User: What part of the CoiA nuclease-like domain-containing protein from Bacteroidota does this nanobody cover? Here are the starting sequences.
Target: MKFALIEGKRTEATKGAKGSCPSCGSELIARCGELKVNHWAHKSIRKCDSWWEKETEWHRSWKAHYPNDWQEIVMSDEITGEKHIADVRTIHNLVIEFQHSHIKTQERISREKFYKNLIWIVDGTRLQRDYPRFLRSFESFRQVQEGVFIVDFPDEVFPKSWLKSTVPVVFDFHGFSANGHDEIKNTLWCLLPQQQKTQAVVIGLKRSAFVKITHNHEKLFITKNKPEQQQPLTSLTSSRNIQRRGPLIDYIEKRQSSNQHRTRKGKRK
Starting nanobody: QVQLQESGGGLVQPGGSLRLSCAASGTSSLSFLVGWYRQAPGKERELVASILANGRTSYAESVEGRFTISRDNVKNTLYLQMNSLKPEDTAMYYCRDFLDDSWGQGTQVTVSS

Model: It covers a greasy patch of β-strands and the loops around it. Target residues V144, V148, I150, V201 and I203 form the strand surface, with Q145 offering polar contacts among them. Around this lie a loop from L192 to Q199 and another from F221 to L233, which carries K224 and K226. On the binder, F32, L33, F98 and L99 meet the greasy part, S50 and R56 hydrogen-bond to Q145, and A53 and N73 reach the K224 loop. Residues are numbered straight along each chain, not by an antibody scheme. The structures and binding outcomes discussed here are all computed predictions, not experimental measurements.

User: Take D101T first. What does D101 do, and what happens when it changes?

Model: D101 sits in CDR3, against the target's Q199. With threonine there, the variant is less likely to bind, by the model, so the starting design remains the template. No reliable placement emerges for T101. The replacement removes a negative charge, which may matter, but the contacts do not show why.

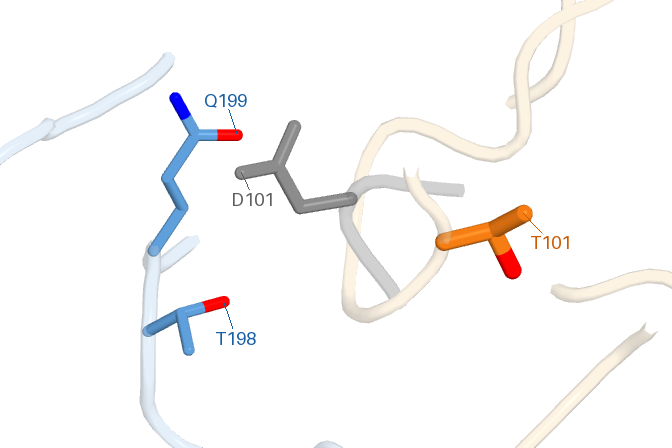
D101T, laid onto the earlier design's pose, with the old side chain in gray, the new one in orange and target residues T198 and Q199 in blue. Here and below, any dashes link polar atoms that lie close in one sampled model; the description keeps to bonds found in a majority of the models.

User: Next, L52R in CDR2. What is L52 touching?

Model: L52 lies against the target's Q145, close to the greasy strands. The modelled interaction gets much weaker with L52R, and the template is unchanged. R52 has no trustworthy position in the prediction. A likely reason is that a long, charged side chain replaces a greasy one beside a largely greasy surface.

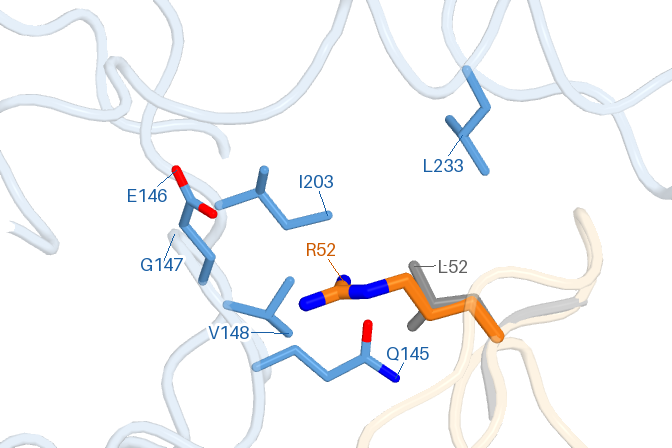
L52R, laid onto the earlier design's pose, near target residues Q145, V148 and I203.

User: And F32V, in CDR1?

Model: F32 is one of the main greasy contacts, resting on L192, I203 and F221 of the target. The replacement is expected to reduce affinity, so F32 stays. The model cannot place V32 with confidence. Valine is also greasy, but it is smaller and not aromatic, so it probably covers less of this pocket.

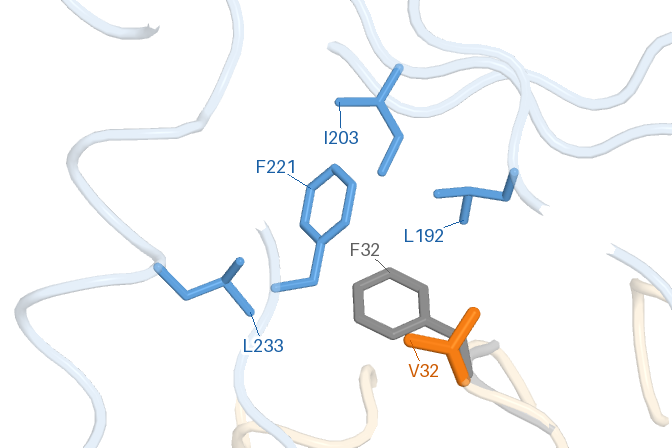
F32V, laid onto the earlier design's pose, with target residues L192, I203 and F221.

User: What about S28R, also in CDR1?

Model: S28 is at the edge, making only marginal contact with the target's Q195. By the model, the S28R variant is less likely to bind, and the template again stands. The prediction gives no dependable position for R28. Arginine's extra length and charge may be hard to fit here, though the contacts do not settle it.

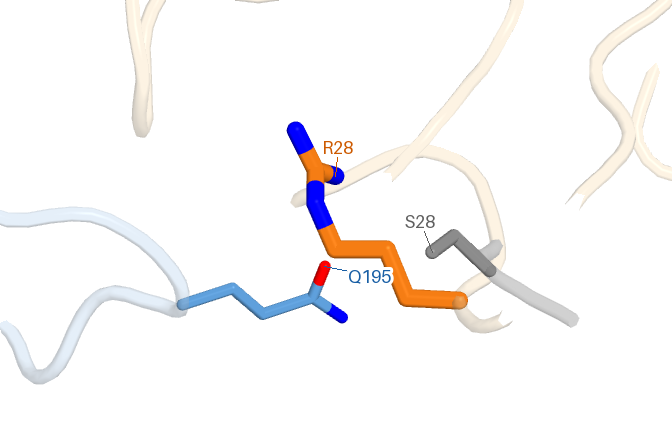
S28R, laid onto the earlier design's pose, beside target residue Q195.

User: Now a double variant, R56E/D101Y. What do those two positions contribute?

Model: In CDR2, the backbone of R56 hydrogen-bonds to the target's Q145; in CDR3, D101 rests on Q199. Together the replacements are expected to reduce affinity severely, and neither is kept. Neither new residue is placed reliably. R56E reverses a charge and D101Y swaps a charge for a bulky ring, and either could do harm. The pair cannot show how much each contributes.

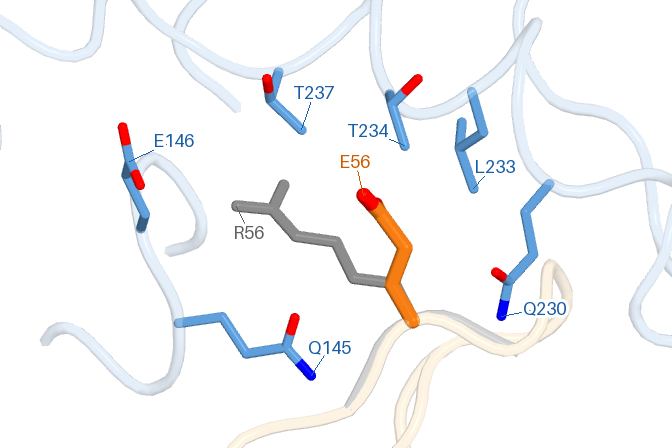
R56E, laid onto the earlier design's pose, with target residues Q145, Q230 and L233.

User: Try N54D/D100Q. Do N54 and D100 touch much?

Model: Very little. N54, in CDR2, comes near I222, K224 and L233 of the target, and D100, in CDR3, near Q195 and Q196. With both replaced, the variant is far more likely to bind, by the model. It becomes the template, carrying D54 and Q100 forward. The listed contacts hardly change: D54 is still near I222 and K224, and Q100 near Q195. A negative charge close to K224 is a plausible benefit, but the two replacements came together, so neither can claim the gain.

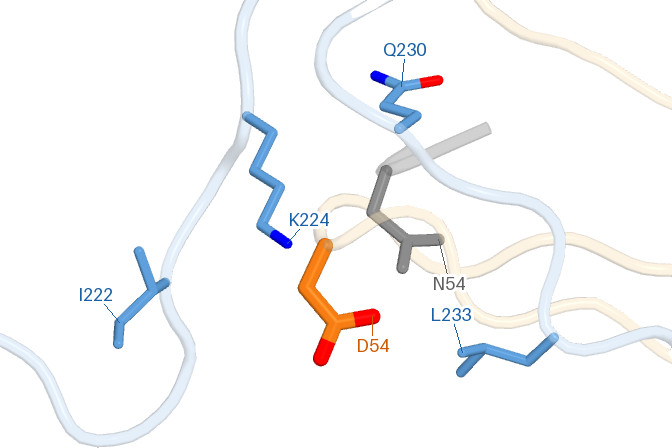
N54D, with target residues I222, K224, Q230 and L233.

User: On that template, consider G55L. What is G55 doing?

Model: G55 has no side chain to offer and only comes near the target's Q230. With leucine in its place, the modelled interaction gets stronger, and L55 joins the template. L55 now lies against K224, K226 and P227. The pose moves slightly, and D54 settles against K224 as well. The likely reason is that leucine adds greasy surface where glycine had none, covering P227 and the carbon chains of the lysines.

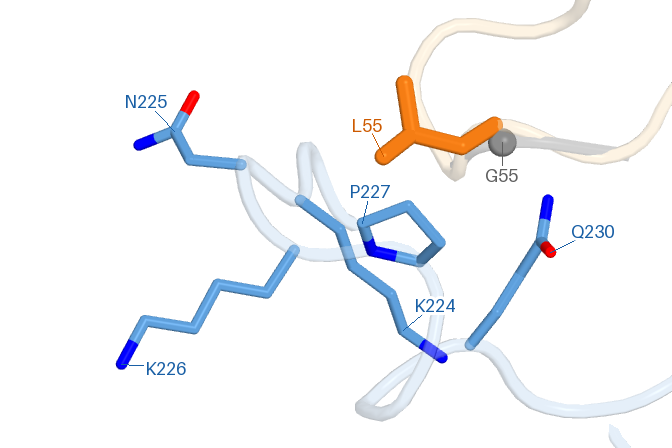
G55L, with the old binder laid onto the new pose, facing target residues K224, K226 and P227.

User: Then D54K/S58D, both in CDR2. What do the old residues touch?

Model: D54 rests against the target's K224. S58 rests on Q145, and its side chain hydrogen-bonds to the backbone of V144. The double variant is far less likely to bind, by the model, so D54 and S58 stay. Neither replacement has a reliable modelled position. K54 would put a positive charge near the positive K224, a probable penalty, but the share due to S58D cannot be separated out.

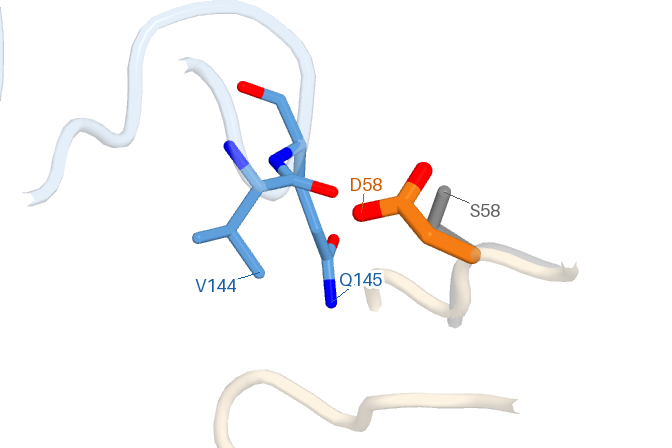
S58D, laid onto the earlier design's pose, with target residues V144 and Q145.

User: How about S50H? S50 looks central.

Model: It is: both its backbone and its side chain hydrogen-bond to the target's Q145. The replacement is expected to reduce affinity sharply, and the template keeps S50. H50 lies against I150 instead, in a different overall pose, and the bonds to Q145 are gone. Histidine is much larger than serine and probably does not fit in the original arrangement.

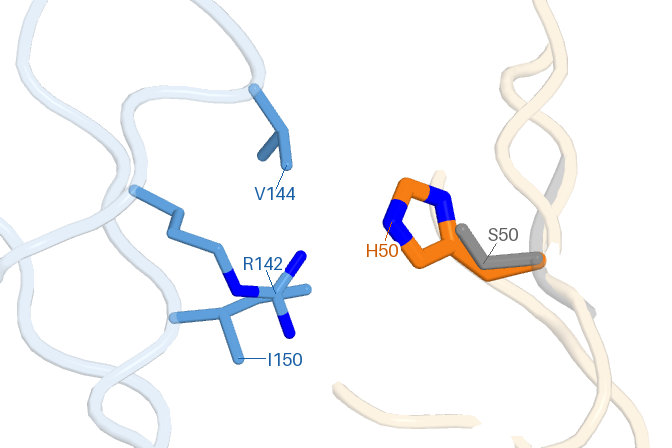
S50H, with the old binder laid onto the new pose, near target residues R142, V144 and I150.

User: What does Q100S do, given that Q100 only grazes Q195?

Model: The predicted binding is essentially unchanged, and the template keeps Q100. S100 makes the same sort of marginal contact, now near both Q195 and Q196 of the target. With so little contact from either side chain, a small difference is unsurprising.

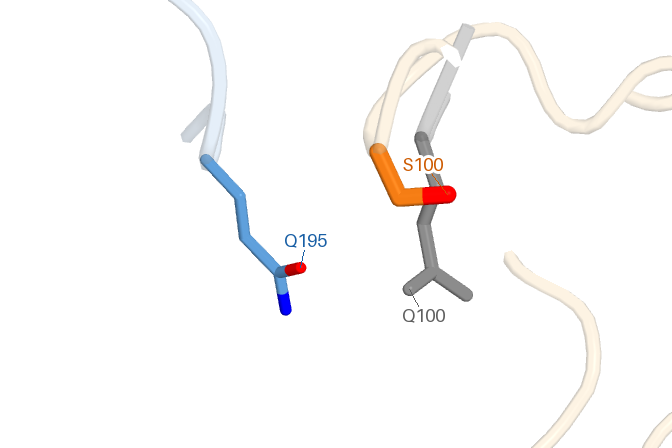
Q100S, beside target residue Q195.

User: R56 was changed before alongside another residue. What about R56H alone?

Model: R56 hydrogen-bonds to the target's Q145 through its backbone, as it did at the start. With histidine there, the modelled interaction becomes far weaker, and R56 is retained. H56 keeps that backbone bond, but the pose shifts: S50 loses its own backbone bond to Q145, while L33 moves from V144 to V148. Histidine is shorter than arginine and usually less charged, which may be why it is a poor substitute.

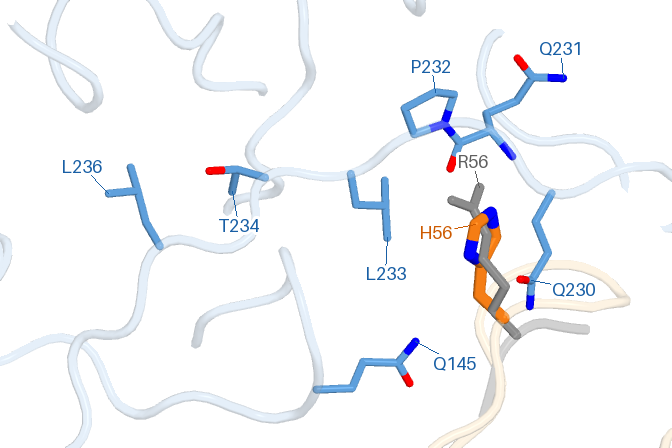
R56H, with target residues Q145, Q230 and L233.

User: Consider L55G/Q100S, which puts glycine back at 55.

Model: L55 lies against K224, K226 and P227 of the target, while Q100 only skims Q195. The pair is expected to reduce affinity greatly, leaving the template as it was. G55 returns to a marginal contact with Q230, S100 stays near Q195 and Q196, and D54 comes away from K224. Because Q100S alone changes almost nothing, the loss most likely comes from removing leucine's greasy surface.

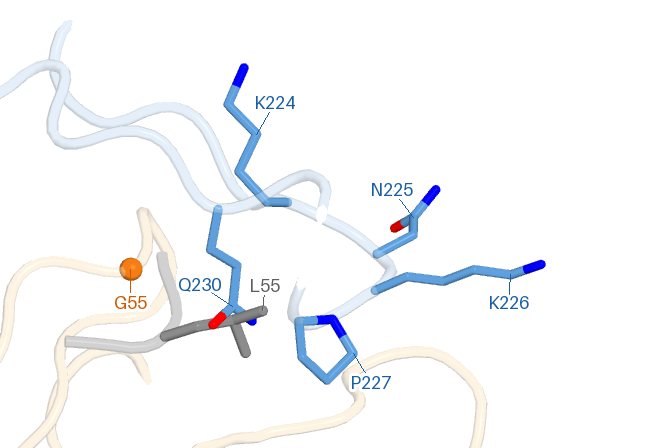
L55G, with target residues K224, K226, P227 and Q230.

User: S58T is a small change. Does it matter?

Model: S58 rests on the target's Q145 and hydrogen-bonds to the backbone of V144. Small as the change is, the variant is far less likely to bind, by the model, and S58 stays. T58 still rests on Q145 but no longer bonds to V144. Threonine's extra bulk may be unwelcome here; the contacts alone cannot separate that from the lost bond.

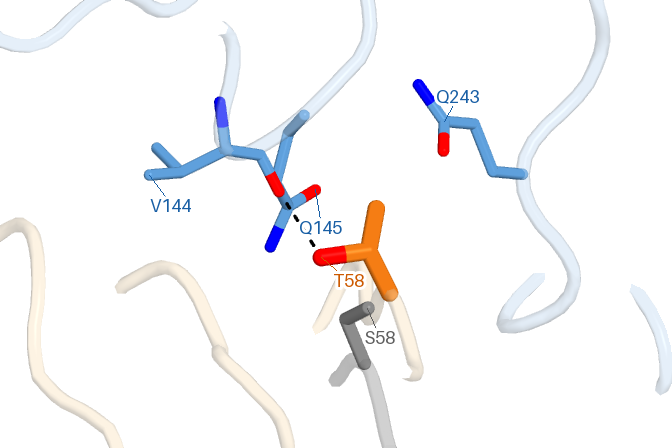
S58T, with target residues V144, Q145 and Q243.

User: And F32Q/Q100A?

Model: F32 rests on L192, I203 and F221 of the target, and Q100 makes its slight contact with Q195. The modelled interaction gets much weaker with both replaced, so neither is adopted. The model finds no convincing position for either new residue. Polar glutamine is a poor match for the greasy pocket around F32, a likely cause, although Q100A was not tested separately.

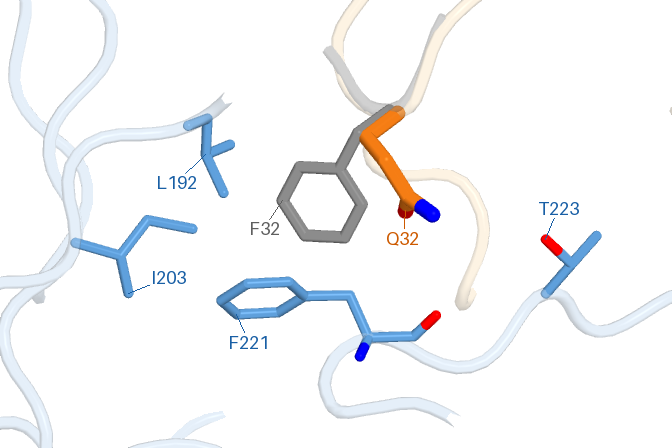
F32Q, laid onto the earlier design's pose, with target residues L192, I203 and F221.

User: What about S58G, which removes that side chain altogether?

Model: S58 has the same two contacts as before, with Q145 and the backbone of V144. Taking its side chain away is nonetheless expected to enhance affinity, and G58 enters the template. G58 only skims Q145, F32 comes off L192, and S50 loses its backbone bond to Q145, while L33 gains V148. The contact changes do not explain the gain. Together with S58T, though, it suggests that a small residue suits this spot better than the bond to V144 does.

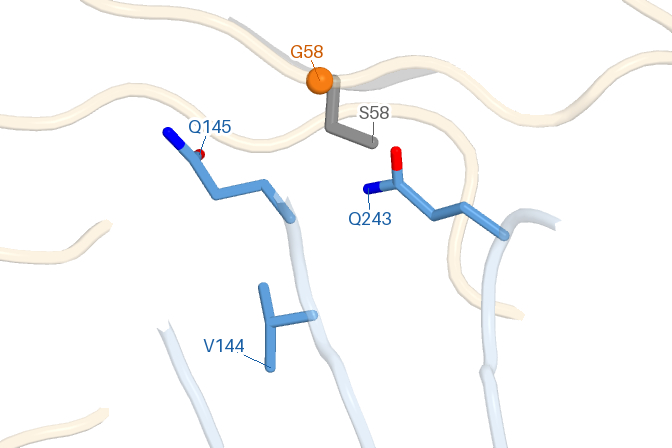
S58G, with target residues V144, Q145 and Q243.

User: Where does that leave the design?

Model: This template is the best of all the variants. It carries N54D, G55L, S58G and D100Q, and by the model it is far more likely to bind than the starting nanobody.
Final nanobody: QVQLQESGGGLVQPGGSLRLSCAASGTSSLSFLVGWYRQAPGKERELVASILADLRTGYAESVEGRFTISRDNVKNTLYLQMNSLKPEDTAMYYCRDFLQDSWGQGTQVTVSS

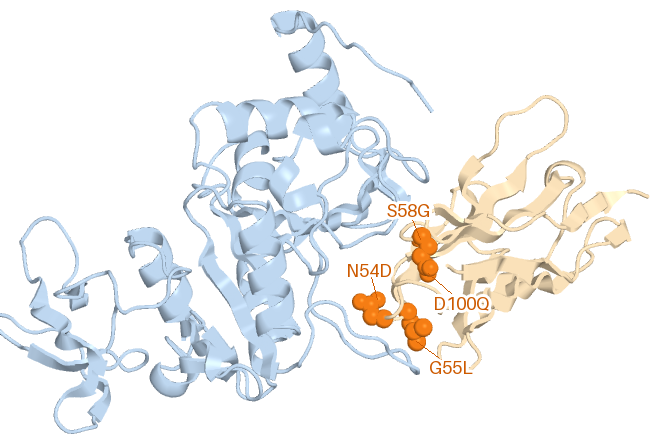
The whole final complex, with the target in pale blue, the binder in pale orange and the changed side chains as orange spheres.

User: So what does this target want from a binder?

Model: The predictions favor greasy side chains over the strands. F32 should stay large and aromatic, since valine does worse alone and glutamine does worse in a pair. L33, F98 and L99 cover the same greasy surface, though none of them was varied. L52 should not become arginine.

Around Q145, they favor keeping S50 small and R56 as arginine: histidine is costly at either position. Position 58 favors glycine, then serine, with threonine far behind; aspartate there failed only alongside D54K.

Facing the K224 loop, leucine at 55 is the best-supported gain, because adding it helps and removing it, in a pair with the near-neutral Q100S, hurts. Aspartate at 54 suits the positive K224, but its benefit arrived together with D100Q, and the evidence against lysine there is also shared.

At the edge, position 100 accepts glutamine or serine about equally. D101 is best left alone, since threonine does worse, and S28 is better not replaced by arginine. Above all, the predictions advise against a charge at position 52 and extra bulk at positions 50 and 58.